# Fitting a small helical binder to a kinesin light chain

The starting design was a 68-residue minibinder with four helices, set against a kinesin light chain sequence from Adineta steineri. All structures and effects described here came from a prediction model, and real binding may differ.

Target sequence: MTSVFAGLSFTKHTMGLVKHALGQREEAISLLKETLEIRRQSYGDDHPDVAQVYYSLAVIYADTDDKQIAFQYAQTALNIYQAKLPKHHPSLKRASELVERISSYQRESILPQSEYHNVQE

Starting binder: QSLLDELLSDDGFFGPEEIARFVKKAKEDPRAKRLFYEHLESLAESEESPSGKEKLLEAIEEFREILQ

Here is the predicted structure of the unmutated complex.
């Protein structure tokens, strides 16, 4: 149950990221959602490898009009990383920066203010 | 452990930004593409379950069609 799912989920995650890089967004999202379910069933909802998939989905949605969905995925990844990884871990830093970037887009499009509470949380 | 780790970020992170760099490089350099497939095949070869190995090889073949 474990080694088969680990290798398959890595391959599907990678395929999803490649499809995104080639502009095939819908197929990328489908593959990443499959990866998400495989890893959630294998490792549980709060594992760093699950957070990795949330991070990837957030990046993809950040390039769309669905900034709120991107924010929700990015915040979910950050929450898991904050609970499971050391403060200085690169994955935590990347997720924090992604949340900040998505939040700045939302401020510019709806209510452009320099200090919005959601960014600081 | 893998050649992908050498192509990825300094912290070994394997995510969207790293894959975008890899896709760009793979379009320009067939060696990068070949090394990536060798890594995926090595994962399949290390698989203990025959049915798991078959599923990994099928997924790798789909990946080859994506990158051609």
């Amino acid at each position: 149950m474990t080694s088969v799912f680990a290798g398959l989920s890595f391959t599907k995650h990678t395929m999803g990221l490649v499809k995104h890089a080639l502009g095939q967004r819908e197929e990328a999202i489908s593959l990443l959602k499959e990866t998400l379910e495989i890893r959630r069933q294998s490792y549980g909802d709060d594992h760093p490898d699950v957070a990795q998939v949330y991070y990837s989905l957030a990046v993809i949605y950040a390039d769309t009009d669905d900034k709120q969905i991107a924010f929700q995925y990015a915040q979910t990844a950050l929450n898991i990383y904050q609970a499971k990884l050391p403060k200085h871990h690169p994955s935590l830093k990347r997720a924090s920066e992604l949340v900040e970037r998505i939040s700045s887009y939302q401020r510019e499009s709806i209510l452009p203010q320099s200090e919005y509470h959601n960014v600081q949380e | 452990q893998s050649l992908l780790d050498e192509l990825l970020s300094d912290d070994g992170f394997f995510g969207p930004e790293e894959i975008a760099r890899f896709v760009k490089k793979a379009k320009e350099d067939p060696r990068a593409k070949r090394l990536f497939y060798e890594h995926l095949e090595s994962l399949a070869e290390s698989e203990e379950s025959p049915s798991g190995k078959e599923k990994l090889l099928e997924a790798i073949e789909e990946f080859r069609e994506i990158l051609q």

The binder's second, third and fourth helices lay against a largely nonpolar helical surface that included target Phe10, Thr14, Met15, Leu17 and Val18. Binder Phe13 and Pro16 reached across to target Tyr55, while binder Ser9 and Glu18 made polar contacts with target Arg94.

Each trial was compared with the parent, the best design up to that point. Mutations always refer to the binder, as do residues not labelled as the target's.

## The first loop and second helix

Trial 1 made the loop mutation D11E, which left the prediction about level. Asp11 had rested on target Pro90, whereas the longer glutamate found no steady partner. A new salt bridge from Glu17 to target Arg94 may have compensated. The starting design remained the parent.

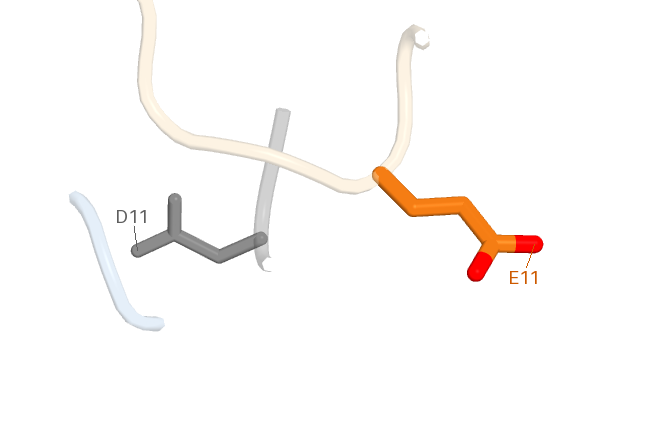
D11E, with no target residue near enough to draw; close-ups show the old side chain in gray, the new in orange and target residues in blue. Throughout, dashed lines are the polar contacts of just the one model drawn; the text goes by what most predictions agree on, which may be fewer bonds.

In trial 2, I19V in helix 2 came out ahead in the prediction and was carried forward. Valine, one carbon smaller, still packed against target Leu17 and Val18. Phe14 gained contact with target Leu17, although Glu17 lost its hydrogen bond to target Tyr55. The smaller side chain may have let its neighbours settle closer.

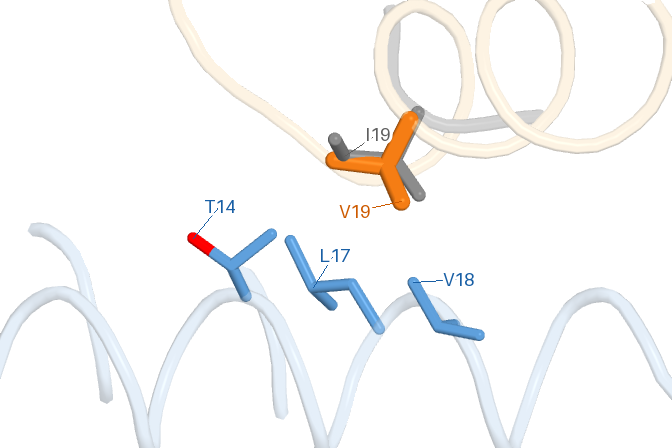
I19V beside target Thr14, Leu17 and Val18.

Trial 3 introduced P16N, also in helix 2, and fell far behind in the prediction. Proline had nestled among target Leu17, Tyr55, Ser56 and Val59; with asparagine, the model could not place the binder reliably. A flexible, polar residue probably replaced neither the ring's nonpolar packing nor its restraint on the backbone.

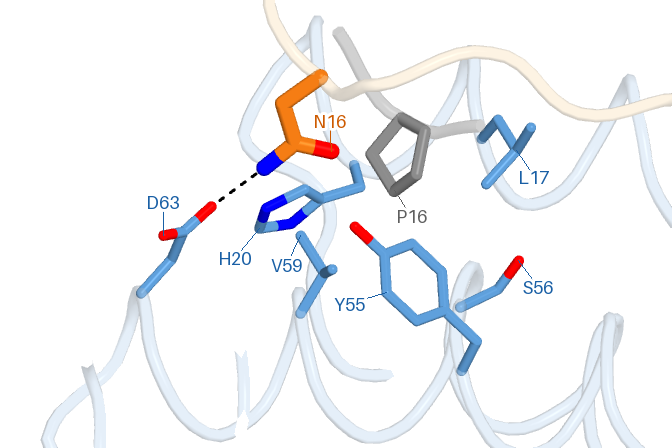
P16N among target Leu17, Tyr55, Ser56 and Val59.

Trial 4 combined F13V in the loop, L40Q in helix 3 and K55R in helix 4, and was predicted to bind more weakly. Val13 touched target Pro90 and Arg94 but lost the ring's contacts with target Tyr55 and Ser91. Gln40 hydrogen-bonded to target Thr11 while giving up target Phe10, and Arg55 only grazed target Leu8, where lysine had packed. Reduced nonpolar packing was a plausible cause, though no single mutation could be blamed.

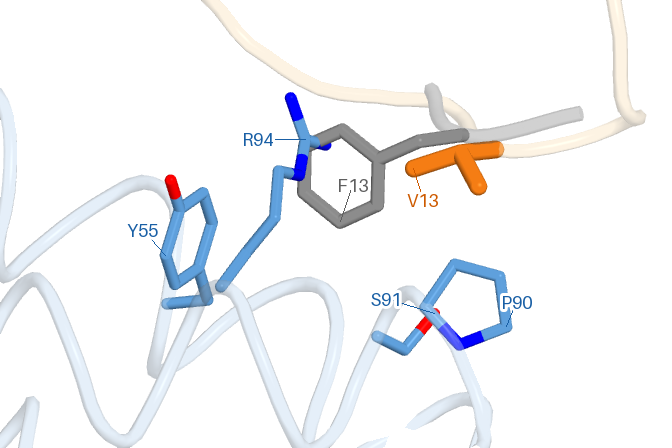
F13V with target Tyr55, Pro90, Ser91 and Arg94.

## The fourth helix and the flanking loops

With L56M in helix 4, trial 5 was predicted to bind more tightly and became the parent. Methionine kept leucine's contacts with target Gly7 and Leu8 but not Thr11. Farther along, Glu62 gained a salt bridge to target Lys19, and Ile66 reached target Val18 and Leu22. The flexible, unbranched side chain may have allowed the whole helix to seat better.

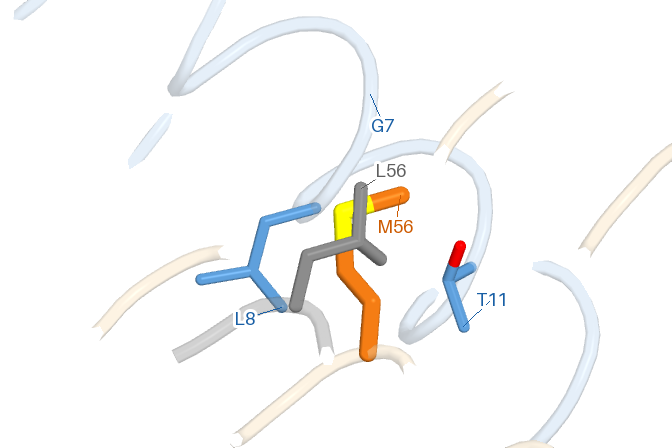
L56M next to target Gly7, Leu8 and Thr11.

The loop mutation S49T, in trial 6, came out behind in the prediction. Serine had brushed target Val4, threonine made no lasting contact, and Ile66 lost target Leu22. These small changes did not clearly explain the result.

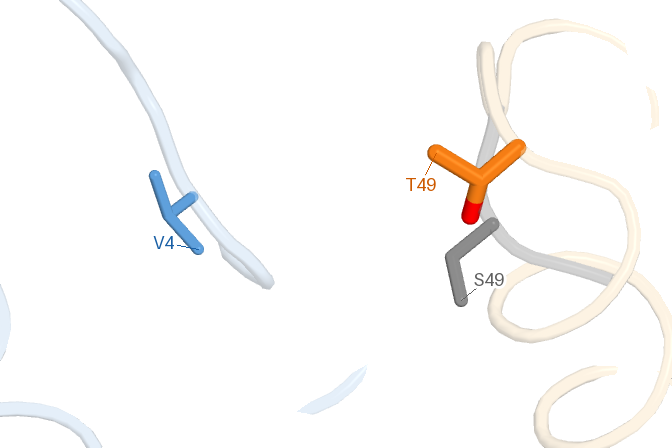
S49T near target Val4.

Trial 7 tested F13Y, and predicted binding was much weaker. The ring still lay against target Tyr55 and Arg94 but exchanged target Ser91 for Gln52. Ser9 lost its hydrogen bond to target Arg94, and Phe14 lost target His13 and Leu17. Accommodating the added hydroxyl seemed to disturb the surrounding loop.

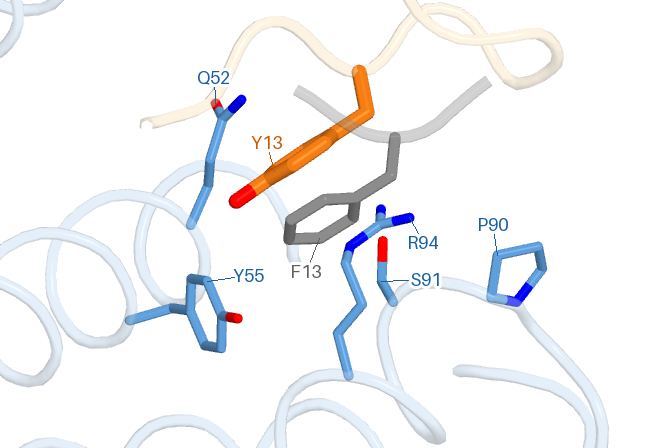
F13Y with target Gln52, Tyr55, Ser91 and Arg94.

Trial 8 brought together F13W, M56S and, in helix 4, L67W, and finished behind the parent in the prediction. Like tyrosine, Trp13 traded target Ser91 for Gln52, and Phe14 again lost target His13 and Leu17. Ser56 replaced methionine's packing with a hydrogen bond to the backbone of target Leu8, while Trp67 leaned on target Val18 more than leucine had. The gains apparently did not cover the losses, but the individual effects could not be separated.

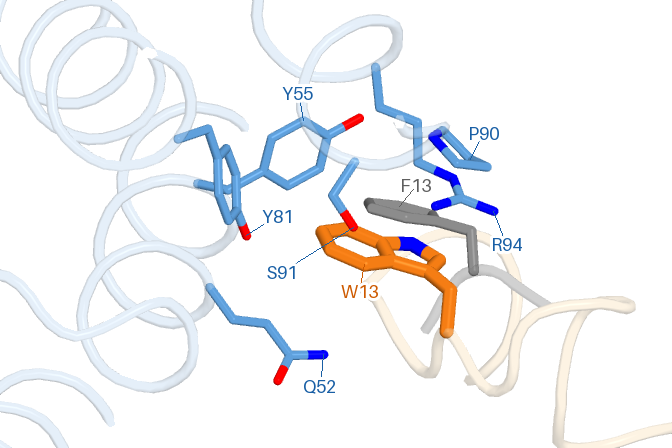
F13W with target Gln52, Tyr55, Ser91 and Arg94.

In trial 9, A59E in helix 4 was predicted to weaken binding greatly. Alanine had lightly touched target Thr11 and Met15; glutamate packed on target Thr11 and formed a salt bridge with target Lys12. The contacts alone looked favorable and did not explain the outcome. One possibility was that confining a larger, charged group here cost more than the salt bridge returned.

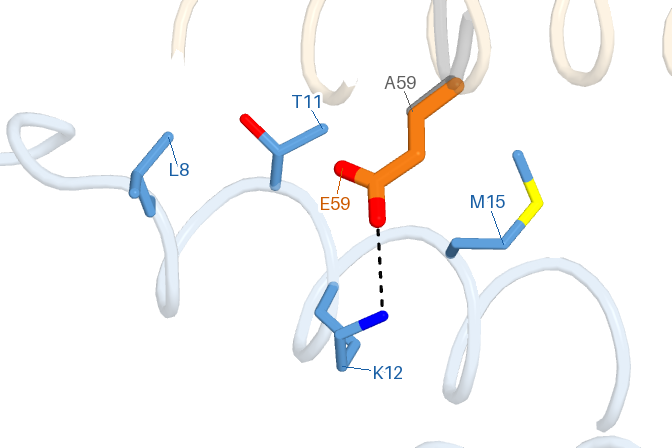
A59E beside target Thr11, Lys12 and Met15.

## In and around the central patch

Trial 10 changed three phenylalanines through F14Q, F36N and F63L, and came out far behind in the prediction. Phe14 had covered target Phe10, His13 and Leu17; Phe36, in helix 3, target Thr14; and Phe63, in helix 4, target Thr14, Met15 and Val18. No dependable binding arrangement remained. Removing so much aromatic surface probably undermined the interface or the binder's own core, although each ring's share was unknown.

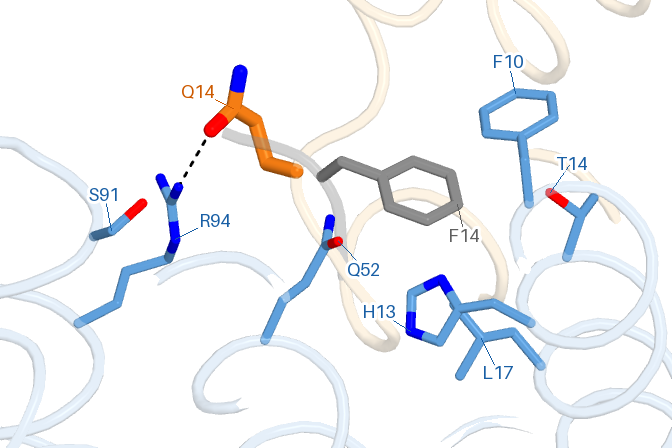
F14Q with target Phe10, His13, Thr14 and Leu17.

For V19L, E47Q and L67Q together, in trial 11, predicted binding was again much weaker, and the binder's placement was uncertain. Loop residue Glu47 and Leu67 had only skimmed target Val4 and Val18, respectively, whereas Val19 had packed against target Leu17 and Val18. That made the bulkier Leu19 a suspect, but the trial did not isolate it.

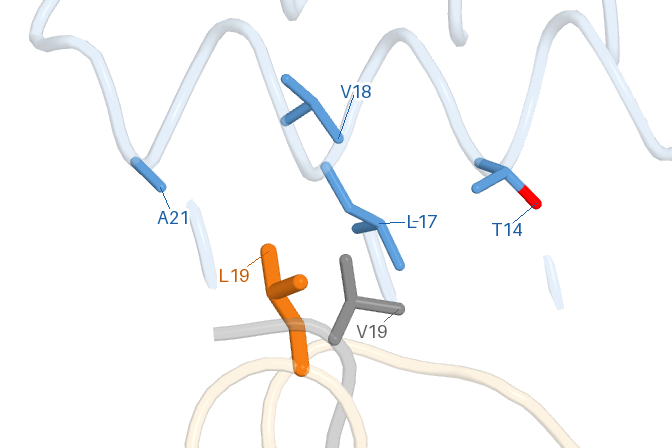
V19L near target Thr14, Leu17, Val18 and Ala21.

Trial 12 made V19N alone and dropped far behind in the prediction. Asparagine lost target Val18 and only grazed target Leu17, His20 and Ala21. The binder shifted, breaking the hydrogen bond from Ser9 to target Arg94. A polar amide probably suited this nonpolar surface poorly; taken together, the variants suggested a need for a compact hydrophobic side chain.

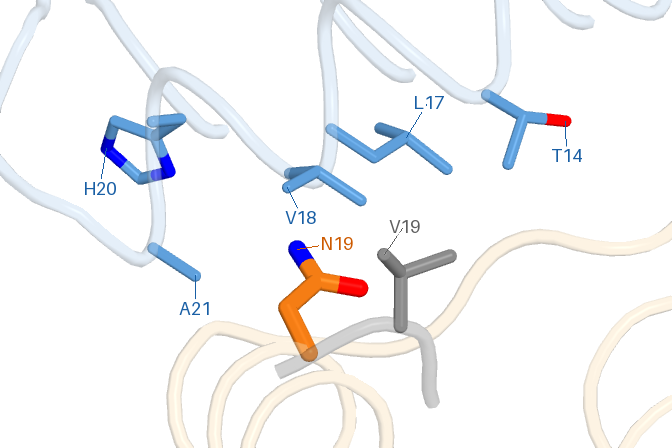
V19N near target Leu17, Val18, His20 and Ala21.

L8F, in the first loop, made no clear difference to the prediction in trial 13 and was not kept. Neither side chain held a contact with the target. Phe14 gained a backbone hydrogen bond to target Gln52 while Ser9 lost its bond to target Arg94, perhaps an even exchange.

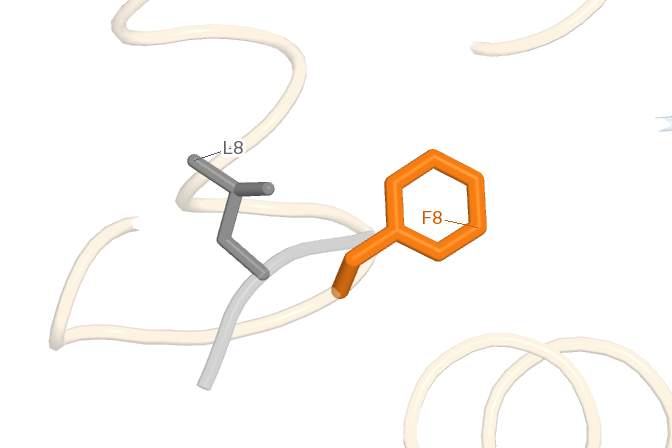
L8F, with no target residue close enough to draw.

Trial 14 tried F63I, which was predicted to bind far more weakly. Phenylalanine had spanned target Thr14, Met15 and Val18, but isoleucine reached only the last of these. Phe14 and Val23 also lost packing, despite new contacts from Glu17 to target Tyr55 and Arg94. The broad ring appeared to fill a space that a smaller, branched side chain could not.

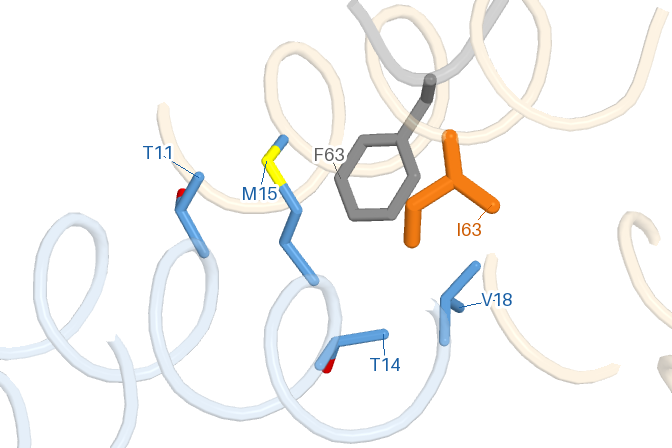
F63I against target Thr11, Thr14, Met15 and Val18.

## The margins of the interface

In trial 15, the loop mutation E48D left predicted binding essentially unchanged, and the parent stood. Both residues were negatively charged and neither engaged the target steadily, so shortening the side chain probably had little to disturb.

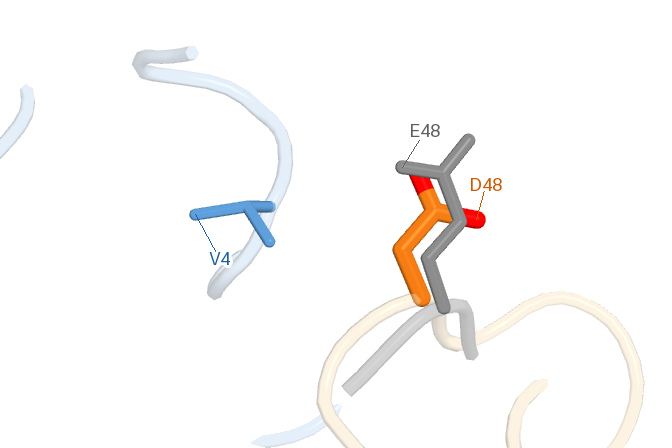
E48D in the vicinity of target Val4.

Trial 16 combined E6Y in helix 1, L43M in helix 3 and I66L in helix 4. It came out ahead in the prediction and became the parent. Position 6 stayed clear of the target, and Met43 packed on target Phe10 as leucine had. Leu66 retained target Met15, Val18 and Leu22 and added target Lys19, whose long side chain offers nonpolar surface. That packing may have helped, as might better helix stability, but credit belonged to the set.

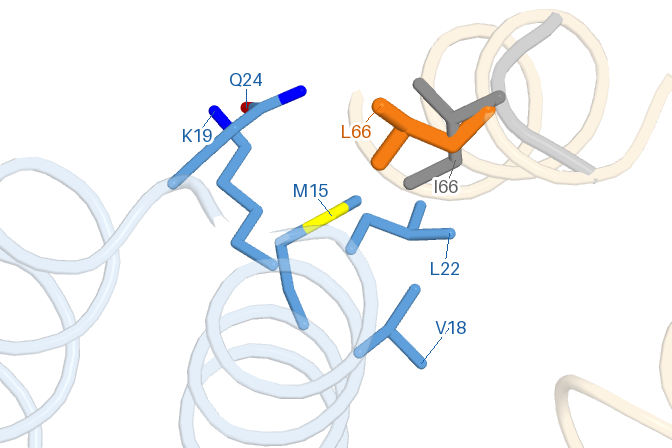
I66L with target Met15, Val18, Lys19 and Leu22.

Trial 17 applied F13Y to this new parent, and it was predicted to bind more weakly. Tyrosine kept target Tyr55 and Arg94 but lost Ser91, and new contacts from Phe14 to target Thr14 and Gln52 did not make up the difference. Every replacement at position 13 had lost target Ser91, suggesting that phenylalanine fitted this site particularly well.

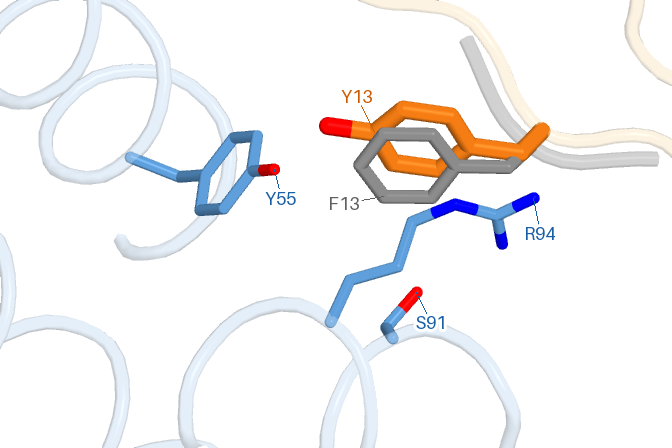
F13Y beside target Tyr55, Ser91 and Arg94.

## What the target wants from a binder

The best design, from trial 16, carried E6Y, I19V, L43M, L56M and I66L. It came out far ahead of the starting design in the prediction, with a confidently modelled interface.

Final binder: QSLLDYLLSDDGFFGPEEVARFVKKAKEDPRAKRLFYEHLESMAESEESPSGKEKMLEAIEEFRELLQ

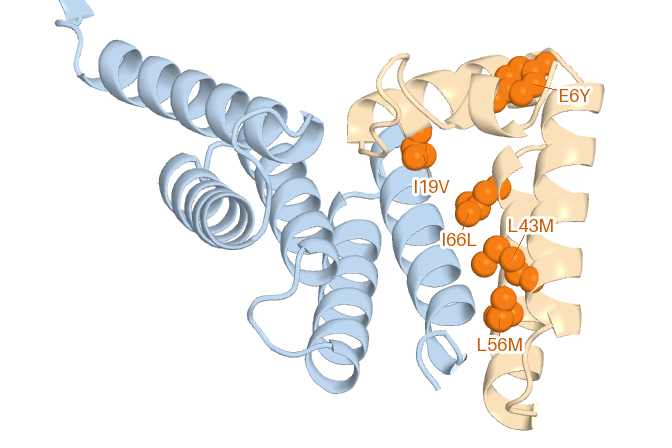
The final complex, with the target in pale blue, the binder in pale orange and side chains that differ from the start as orange spheres.

The predictions favored closely fitted nonpolar packing. Position 13 did best with phenylalanine against target Tyr55, Ser91 and Arg94, position 16 with proline among target Leu17, Tyr55 and Val59, and position 19 with a compact valine on target Leu17 and Val18. Position 63 favored a phenylalanine across target Thr14, Met15 and Val18, and position 56 a flexible methionine over target Gly7 and Leu8.

Phe14, Val23, Phe36, Leu40, Met43 and Leu66 completed the nonpolar face, though none was tested alone. At the rim, Ser9, Asp11 and Glu18 met target Arg94, and Glu62 paired with target Lys19.

The predictions argued against asparagine at 16 or 19, tyrosine at 13, isoleucine at 63, glutamate in place of Ala59 and threonine in place of Ser49. New hydrogen bonds and salt bridges did not rescue designs that gave up central packing.